# A nanobody against the Clp protease adapter ClpS

The target is the ATP-dependent Clp protease adapter protein ClpS from a Nitrospirota bacterium.

Target sequence: MAAITLPDTSFETVGGFREDLAPLYNVVFHNDDATTMEFVVFILVSLYQHEIDSAVRLMYEVHSTGAAVVATLPLEVAELKKDQTHAAARSKRYPLTCTIEPA

Starting nanobody, numbered sequentially along the chain: QVQLQESGGGLVQAGGSLRLSCAASGSIIDSFYMGWYRQAPGKEREFVAAIFLGGFPLYADSVKGRFTISRDNAKNTVYLQMNSLKPEDTAVYYCAVVKLKDGLKIYWGQGTQVTVSS

Modelled complex:
Amino acid sequence: MAAITLPDTSFETVGGFREDLAPLYNVVFHNDDATTMEFVVFILVSLYQHEIDSAVRLMYEVHSTGAAVVATLPLEVAELKKDQTHAAARSKRYPLTCTIEPA
Amino acid sequence: QVQLQESGGGLVQAGGSLRLSCAASGSIIDSFYMGWYRQAPGKEREFVAAIFLGGFPLYADSVKGRFTISRDNAKNTVYLQMNSLKPEDTAVYYCAVVKLKDGLKIYWGQGTQVTVSS
Repeated sequence: MAAITLPDTSFETVGGFREDLAPLYNVVFHNDDATTMEFVVFILVSLYQHEIDSAVRLMYEVHSTGAAVVATLPLEVAELKKDQTHAAARSKRYPLTCTIEPA
Repeated sequence: QVQLQESGGGLVQAGGSLRLSCAASGSIIDSFYMGWYRQAPGKEREFVAAIFLGGFPLYADSVKGRFTISRDNAKNTVYLQMNSLKPEDTAVYYCAVVKLKDGLKIYWGQGTQVTVSS
């Protein structure tokens, strides 16, 4: 691929994708009185790919302060993660709620 | 406060098995999870496995399928069954108890050496 190094057209090479330039959104978990702490840790590890130590810290932040940013993602991915989080929680009858806001 | 004592470490040939135990003296009723971490010389401590009060386990990717964590609440003891051991598993293995009652607090054992020879 020589086109990127040529002085011709302006275009960005993909290594980092155009997503490196895309607006990012925070996925925010909110505390509630019914979702178990271990379920929150499970979701953070399995769906958001956090290491366990990070997942536990984030879970504790949600519990102690009321909310925490658990991921920062392009809008379409953030919306997918939100929907997946809600679906997993509701399958267990948990009220866990997450929202999306600009980063 | 919680005091933790690991046992079951030792020298084993690659492909072999060991079972680690961690006995707690003191209350673990309010623990969030118990688990195992390991540290090789010159490296940072890394997570190995955890088991939550309800019995749900989590594993590091490097040990999935080879290690099994279990918990005996009546004995205040957690176990790590390590199968198909590799030289890369050589480390000091630390038991940990994580509690949320006092804020997020981690109690550590003294460690047990596991050495896997080829």

All structures and binding outcomes here are computational predictions, and none has been measured.

## CDR1 and CDR3 along the target's helices

The first step, Y to F at position 33 in CDR1, is predicted to weaken binding greatly. The tyrosine rests against target I52, whereas the variant cannot be placed reliably. The hydroxyl seems to matter, though the contacts do not show why. The starting design remains the incumbent, the best design so far.

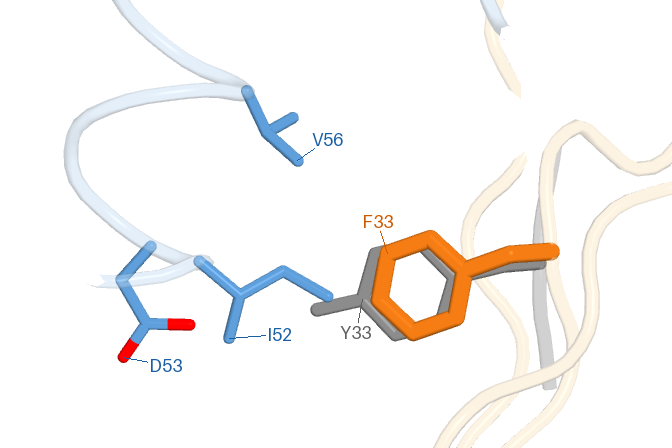
Y to F at position 33 near target I52, D53 and V56, with the old side chain gray, the new one orange and target residues blue. Each close-up shows one of several predicted models, with close polar atoms joined by dashes; the text follows the consensus of the predictions, so the two can differ.

Replacing I with R at position 106 in CDR3 is predicted to be neutral. The isoleucine has no steady partner, while arginine forms a salt bridge with target D53. The cost of desolvating the charges may offset their attraction, and the incumbent stays.

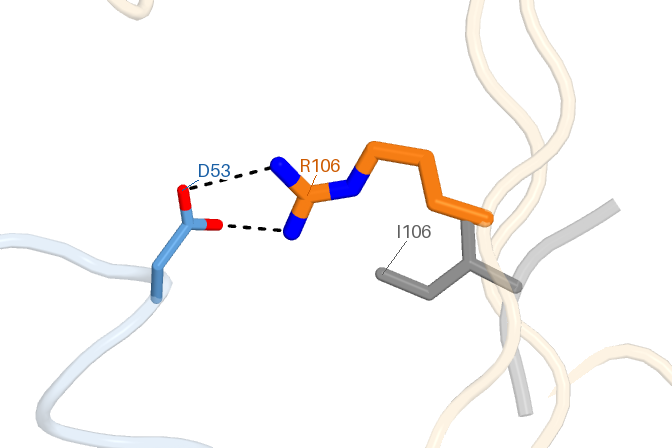
I to R at position 106, beside target D53.

L to W at position 100 in CDR3 is predicted to impair binding and is dropped. Leucine nestles against target M37, M59 and Y60. With tryptophan the complex is uncertain, perhaps because the indole is too bulky for this hydrophobic patch.

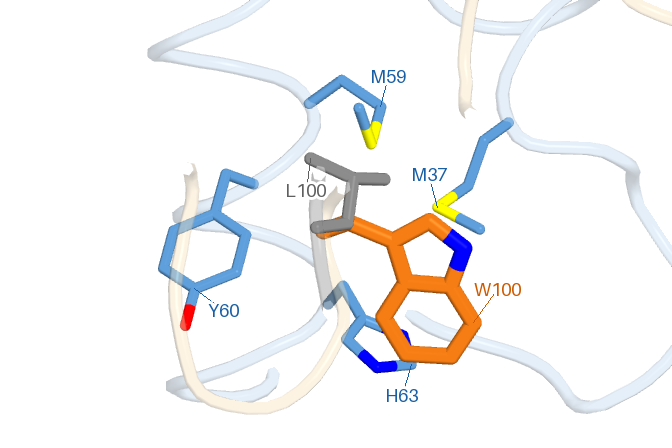
L to W at position 100, with target M37, M59, Y60 and H63.

## CDR2 and the surface around target F42

Combining F to L at position 56 with I to R at position 106 is predicted to strengthen binding. Leucine preserves the contact with target F42, arginine pairs with target D53, and binder L58 now reaches target F42 and V45. Binder Y37 loses its hydrogen bond to target D53, and binder L104 leaves target R57. Since arginine alone makes little difference, the gain plausibly reflects the leucine or the combination. Both enter the incumbent.

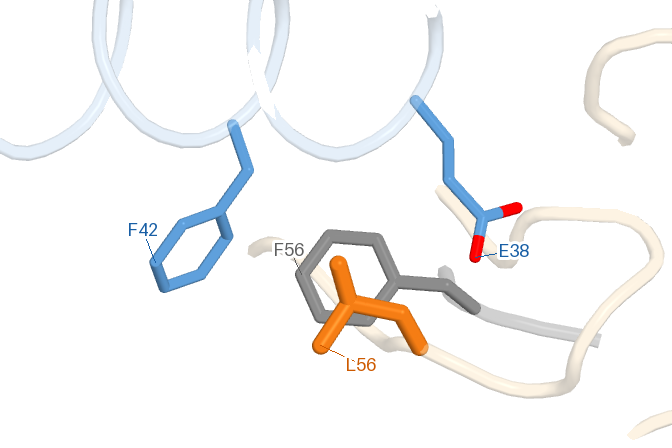
F to L at position 56, with target E38 and F42.

A variant with F to K at position 52 and L to I at position 58 is expected to be a much weaker binder and is discarded. In the incumbent, F52 covers target E38 and V41, and L58 meets target F42 and V45. The variant has no dependable placement. Burying a charge or shifting a side-chain branch could each disturb this packing.

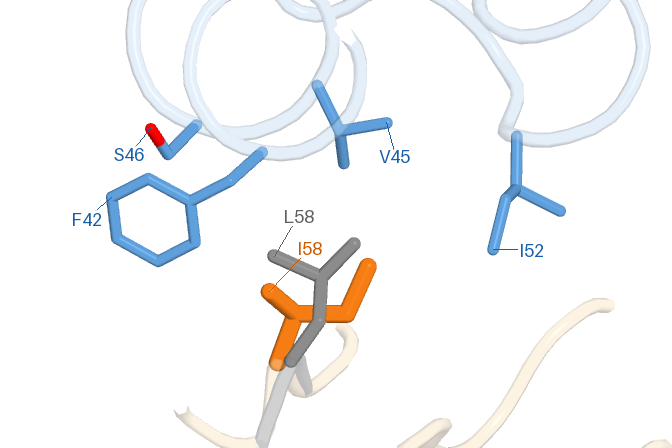
L to I at position 58, overlaid on the earlier design's pose, with target F42, V45, S46 and I52.

P to I at position 57 is predicted to boost binding greatly and is carried forward. Proline only grazes target F42, and isoleucine makes no lasting contact, so the effect appears indirect. Binder L56 gains a backbone hydrogen bond to target E38, binder F52 reaches target I52, and framework Y37 recovers its bond to target D53, although binder L58 leaves target F42. Removing proline's constraint may let the loop settle more favorably.

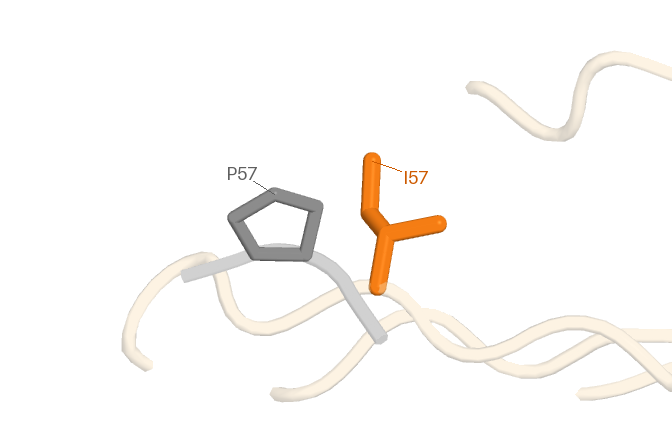
P to I at position 57, with no target residue close enough to draw.

## The hydrophobic face from target M37 to Y60

Predicted binding is essentially unchanged by F to L at position 32, so the incumbent keeps phenylalanine. Its ring spans target M37, E38, V41, V56 and M59, while leucine retains only V56 and M59. The contacts do not explain why this smaller footprint is tolerated.

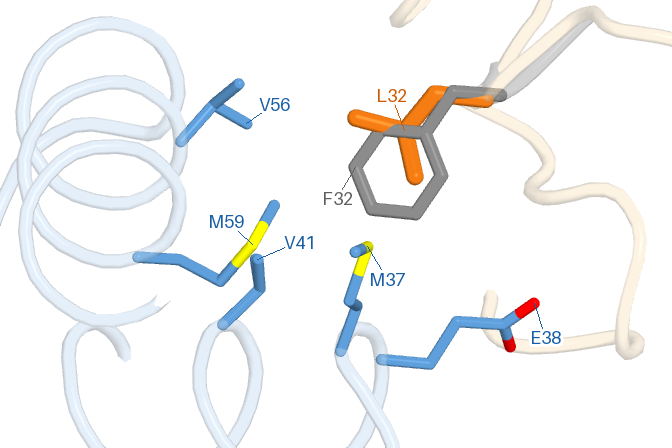
F to L at position 32, among target M37, E38, V41, V56 and M59.

Together, F to I at position 52 and G to M at position 103 are predicted to be strongly deleterious, and neither is kept. The incumbent's F52 lies across target E38, V41 and I52, while its G103 brushes target Y60. No reliable complex emerges for the variant. Losing either the flat ring or glycine's flexibility could be responsible.

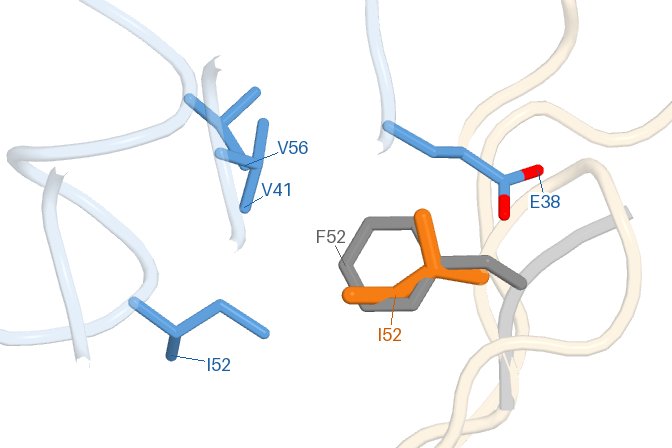
F to I at position 52, overlaid on the earlier design's pose, with target E38, V41, I52 and V56.

The next step pairs L to M at position 58 with L to F at position 104 and is predicted to diminish binding sharply. Methionine adds target F42 and V45 to the existing I52 contact. Phenylalanine keeps target Y60 but trades V56 for M37 and M59. These broader contacts do not account for the loss, and both leucines stay.

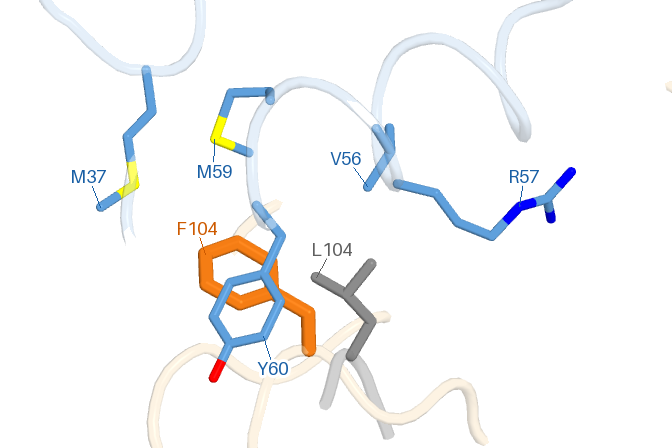
L to F at position 104, with target M37, V56, R57, M59 and Y60.

With G to Y at position 55 and G to N at position 103, the nanobody is expected to be a far weaker binder. The two positions still only skim target E38 and Y60, respectively, and binder F32 loses touch with target E38. One or both loops may need backbone angles that favor glycine. The incumbent stands.

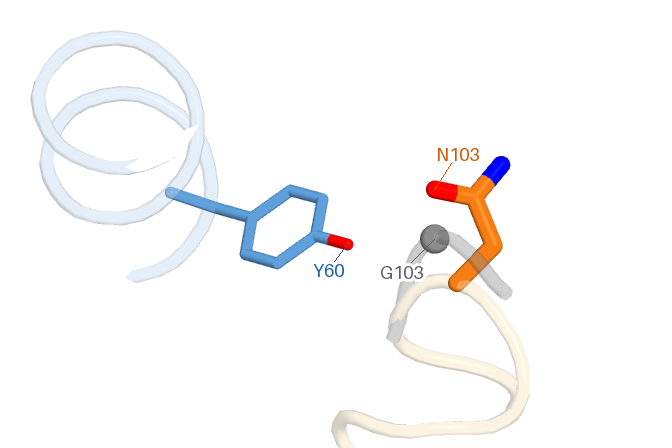
G to N at position 103, beside target Y60.

F to Y at position 52 plus L to F at position 104 is predicted to impair binding severely and is set aside. The incumbent's F52 contacts target E38, V41 and I52, and its L104 contacts target V56 and Y60. The variant's placement is uncertain, but a buried hydroxyl or an extra ring might fit these largely nonpolar sites poorly.

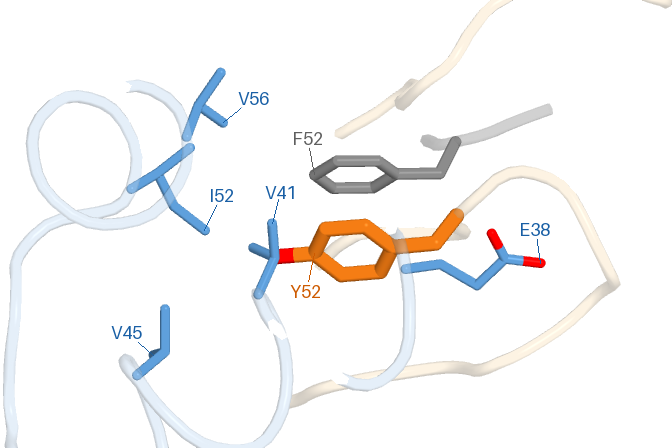
F to Y at position 52, with target E38, V41, V45, I52 and V56.

## The loops around target E38, D53 and Y60

L to E at position 53, made with L to V at position 100, is predicted to improve binding, and both join the incumbent. Binder position 53 stays at the fringe of target E38. Valine keeps leucine's packing against target M37 and Y60 but lacks its backbone hydrogen bond to Y60. The contacts leave the gain unexplained, and neither replacement can be credited alone.

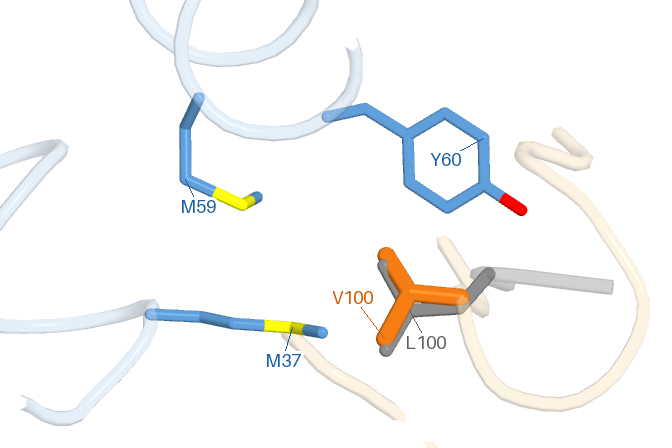
L to V at position 100, with target M37, M59 and Y60.

Changing Y to R at position 33 and E to D at position 53 is predicted to weaken binding greatly. Arginine exchanges tyrosine's contact with target I52 for a salt bridge to target D53, while the new aspartate puts negative charge near target E38. Lost packing and repulsion may outweigh the ion pair, and the incumbent is retained.

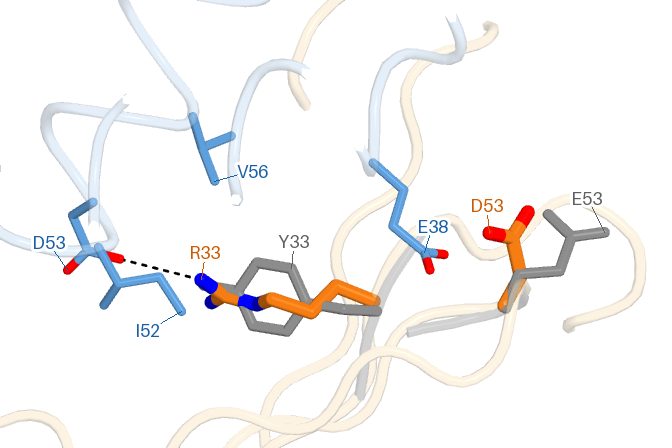
Y to R at position 33 and E to D at position 53, with target E38, I52, D53 and V56.

The pair F to L at position 32 and L to R at position 56 is predicted to be deleterious and is not adopted. Binder residue 32 keeps target M37 and gains V56 but gives up E38, V41 and M59. Arginine preserves the contacts of binder L56 and adds a salt bridge to target E38, yet approaches the like charge of target K92. That repulsion or the reduced CDR1 packing could explain the decline.

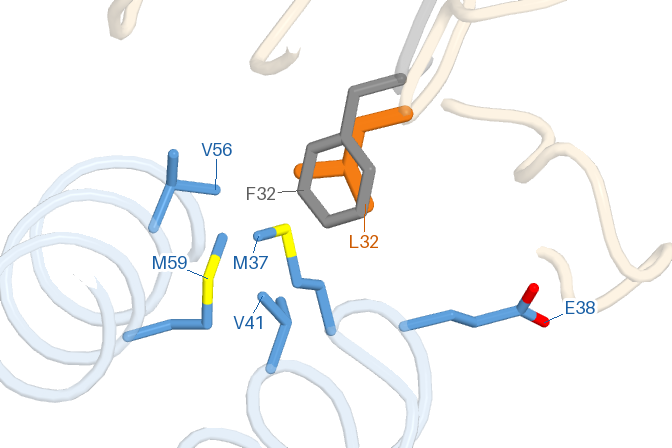
F to L at position 32, with target M37, E38, V41, V56 and M59.

Introducing Y to F at position 33 and G to Y at position 103 is predicted to diminish binding steeply, leaving the incumbent in place. Phenylalanine still meets target I52, but at position 103 side-chain packing replaces a backbone hydrogen bond to target Y60. Binder L56 also loses its bond to target E38. The first step suggests that removing the hydroxyl at position 33 contributes too.

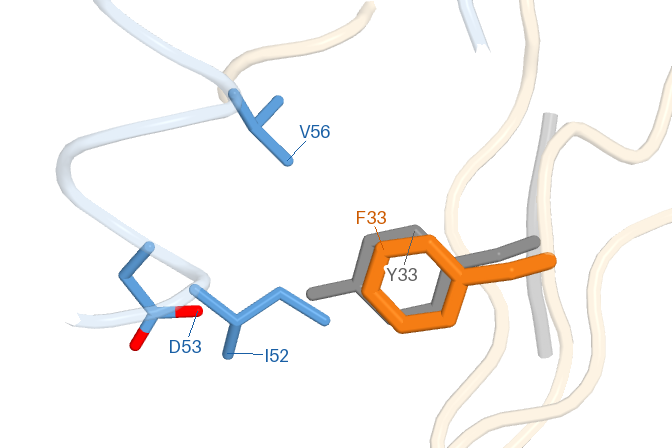
Y to F at position 33, with target I52, D53 and V56.

A design carrying G to T at position 54 and L to V at position 104 is expected to be a weaker binder and is not kept. Threonine hydrogen-bonds to and leans on target E38, replacing glycine's backbone bond, and valine still touches target V56 and Y60. However, binder L56 loses its bond to target E38, and binder F52 and V100 part from target V41 and Y60, respectively, suggesting that the loops shift.

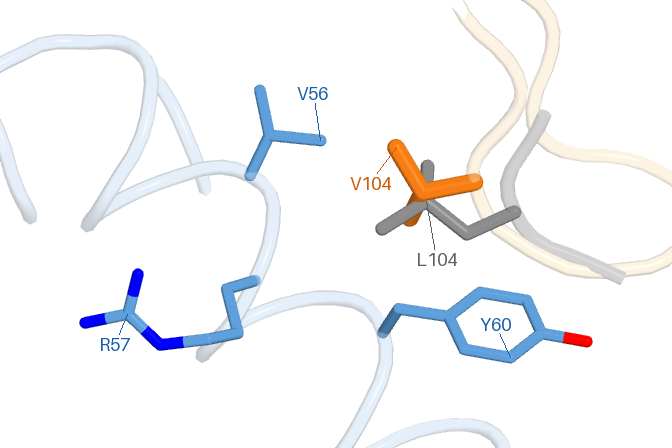
L to V at position 104, with target V56, R57 and Y60.

## The whole interface

The best design carries E53, L56, I57, V100 and R106. Its interface is modelled with confidence, and it is expected to be a much stronger binder than the starting nanobody.

Final sequence: QVQLQESGGGLVQAGGSLRLSCAASGSIIDSFYMGWYRQAPGKEREFVAAIFEGGLILYADSVKGRFTISRDNAKNTVYLQMNSLKPEDTAVYYCAVVKVKDGLKRYWGQGTQVTVSS

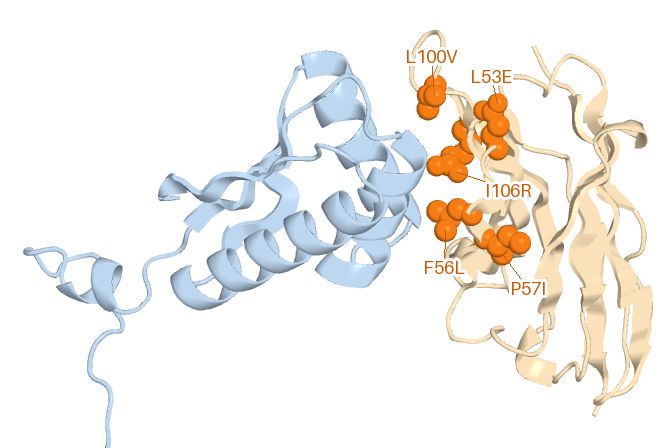
The final complex, with the target pale blue, the binder pale orange and side chains that differ from the start as orange spheres.

The predictions favor a binder that covers the target's helical face with closely fitted nonpolar groups. These are phenylalanine at position 52, tyrosine at 33, framework F47 against target I52, and modest aliphatic side chains at 56, 58, 100 and 104. Position 32 takes phenylalanine, with leucine tolerated as a lone replacement, and position 57 favors isoleucine over proline.

Polar contacts frame this patch. The backbone of binder residues 54 to 56 bonds to target E38, binder G103 bonds to target Y60, and binder Y37 and R106 engage target D53. The predictions discourage tryptophan at 100 and loss of the hydroxyl at 33. On the evidence of paired replacements only, they also discourage replacing binder F52, L104 or the glycines at 54, 55 and 103, and adding salt bridges at the price of lost packing or nearby like charges.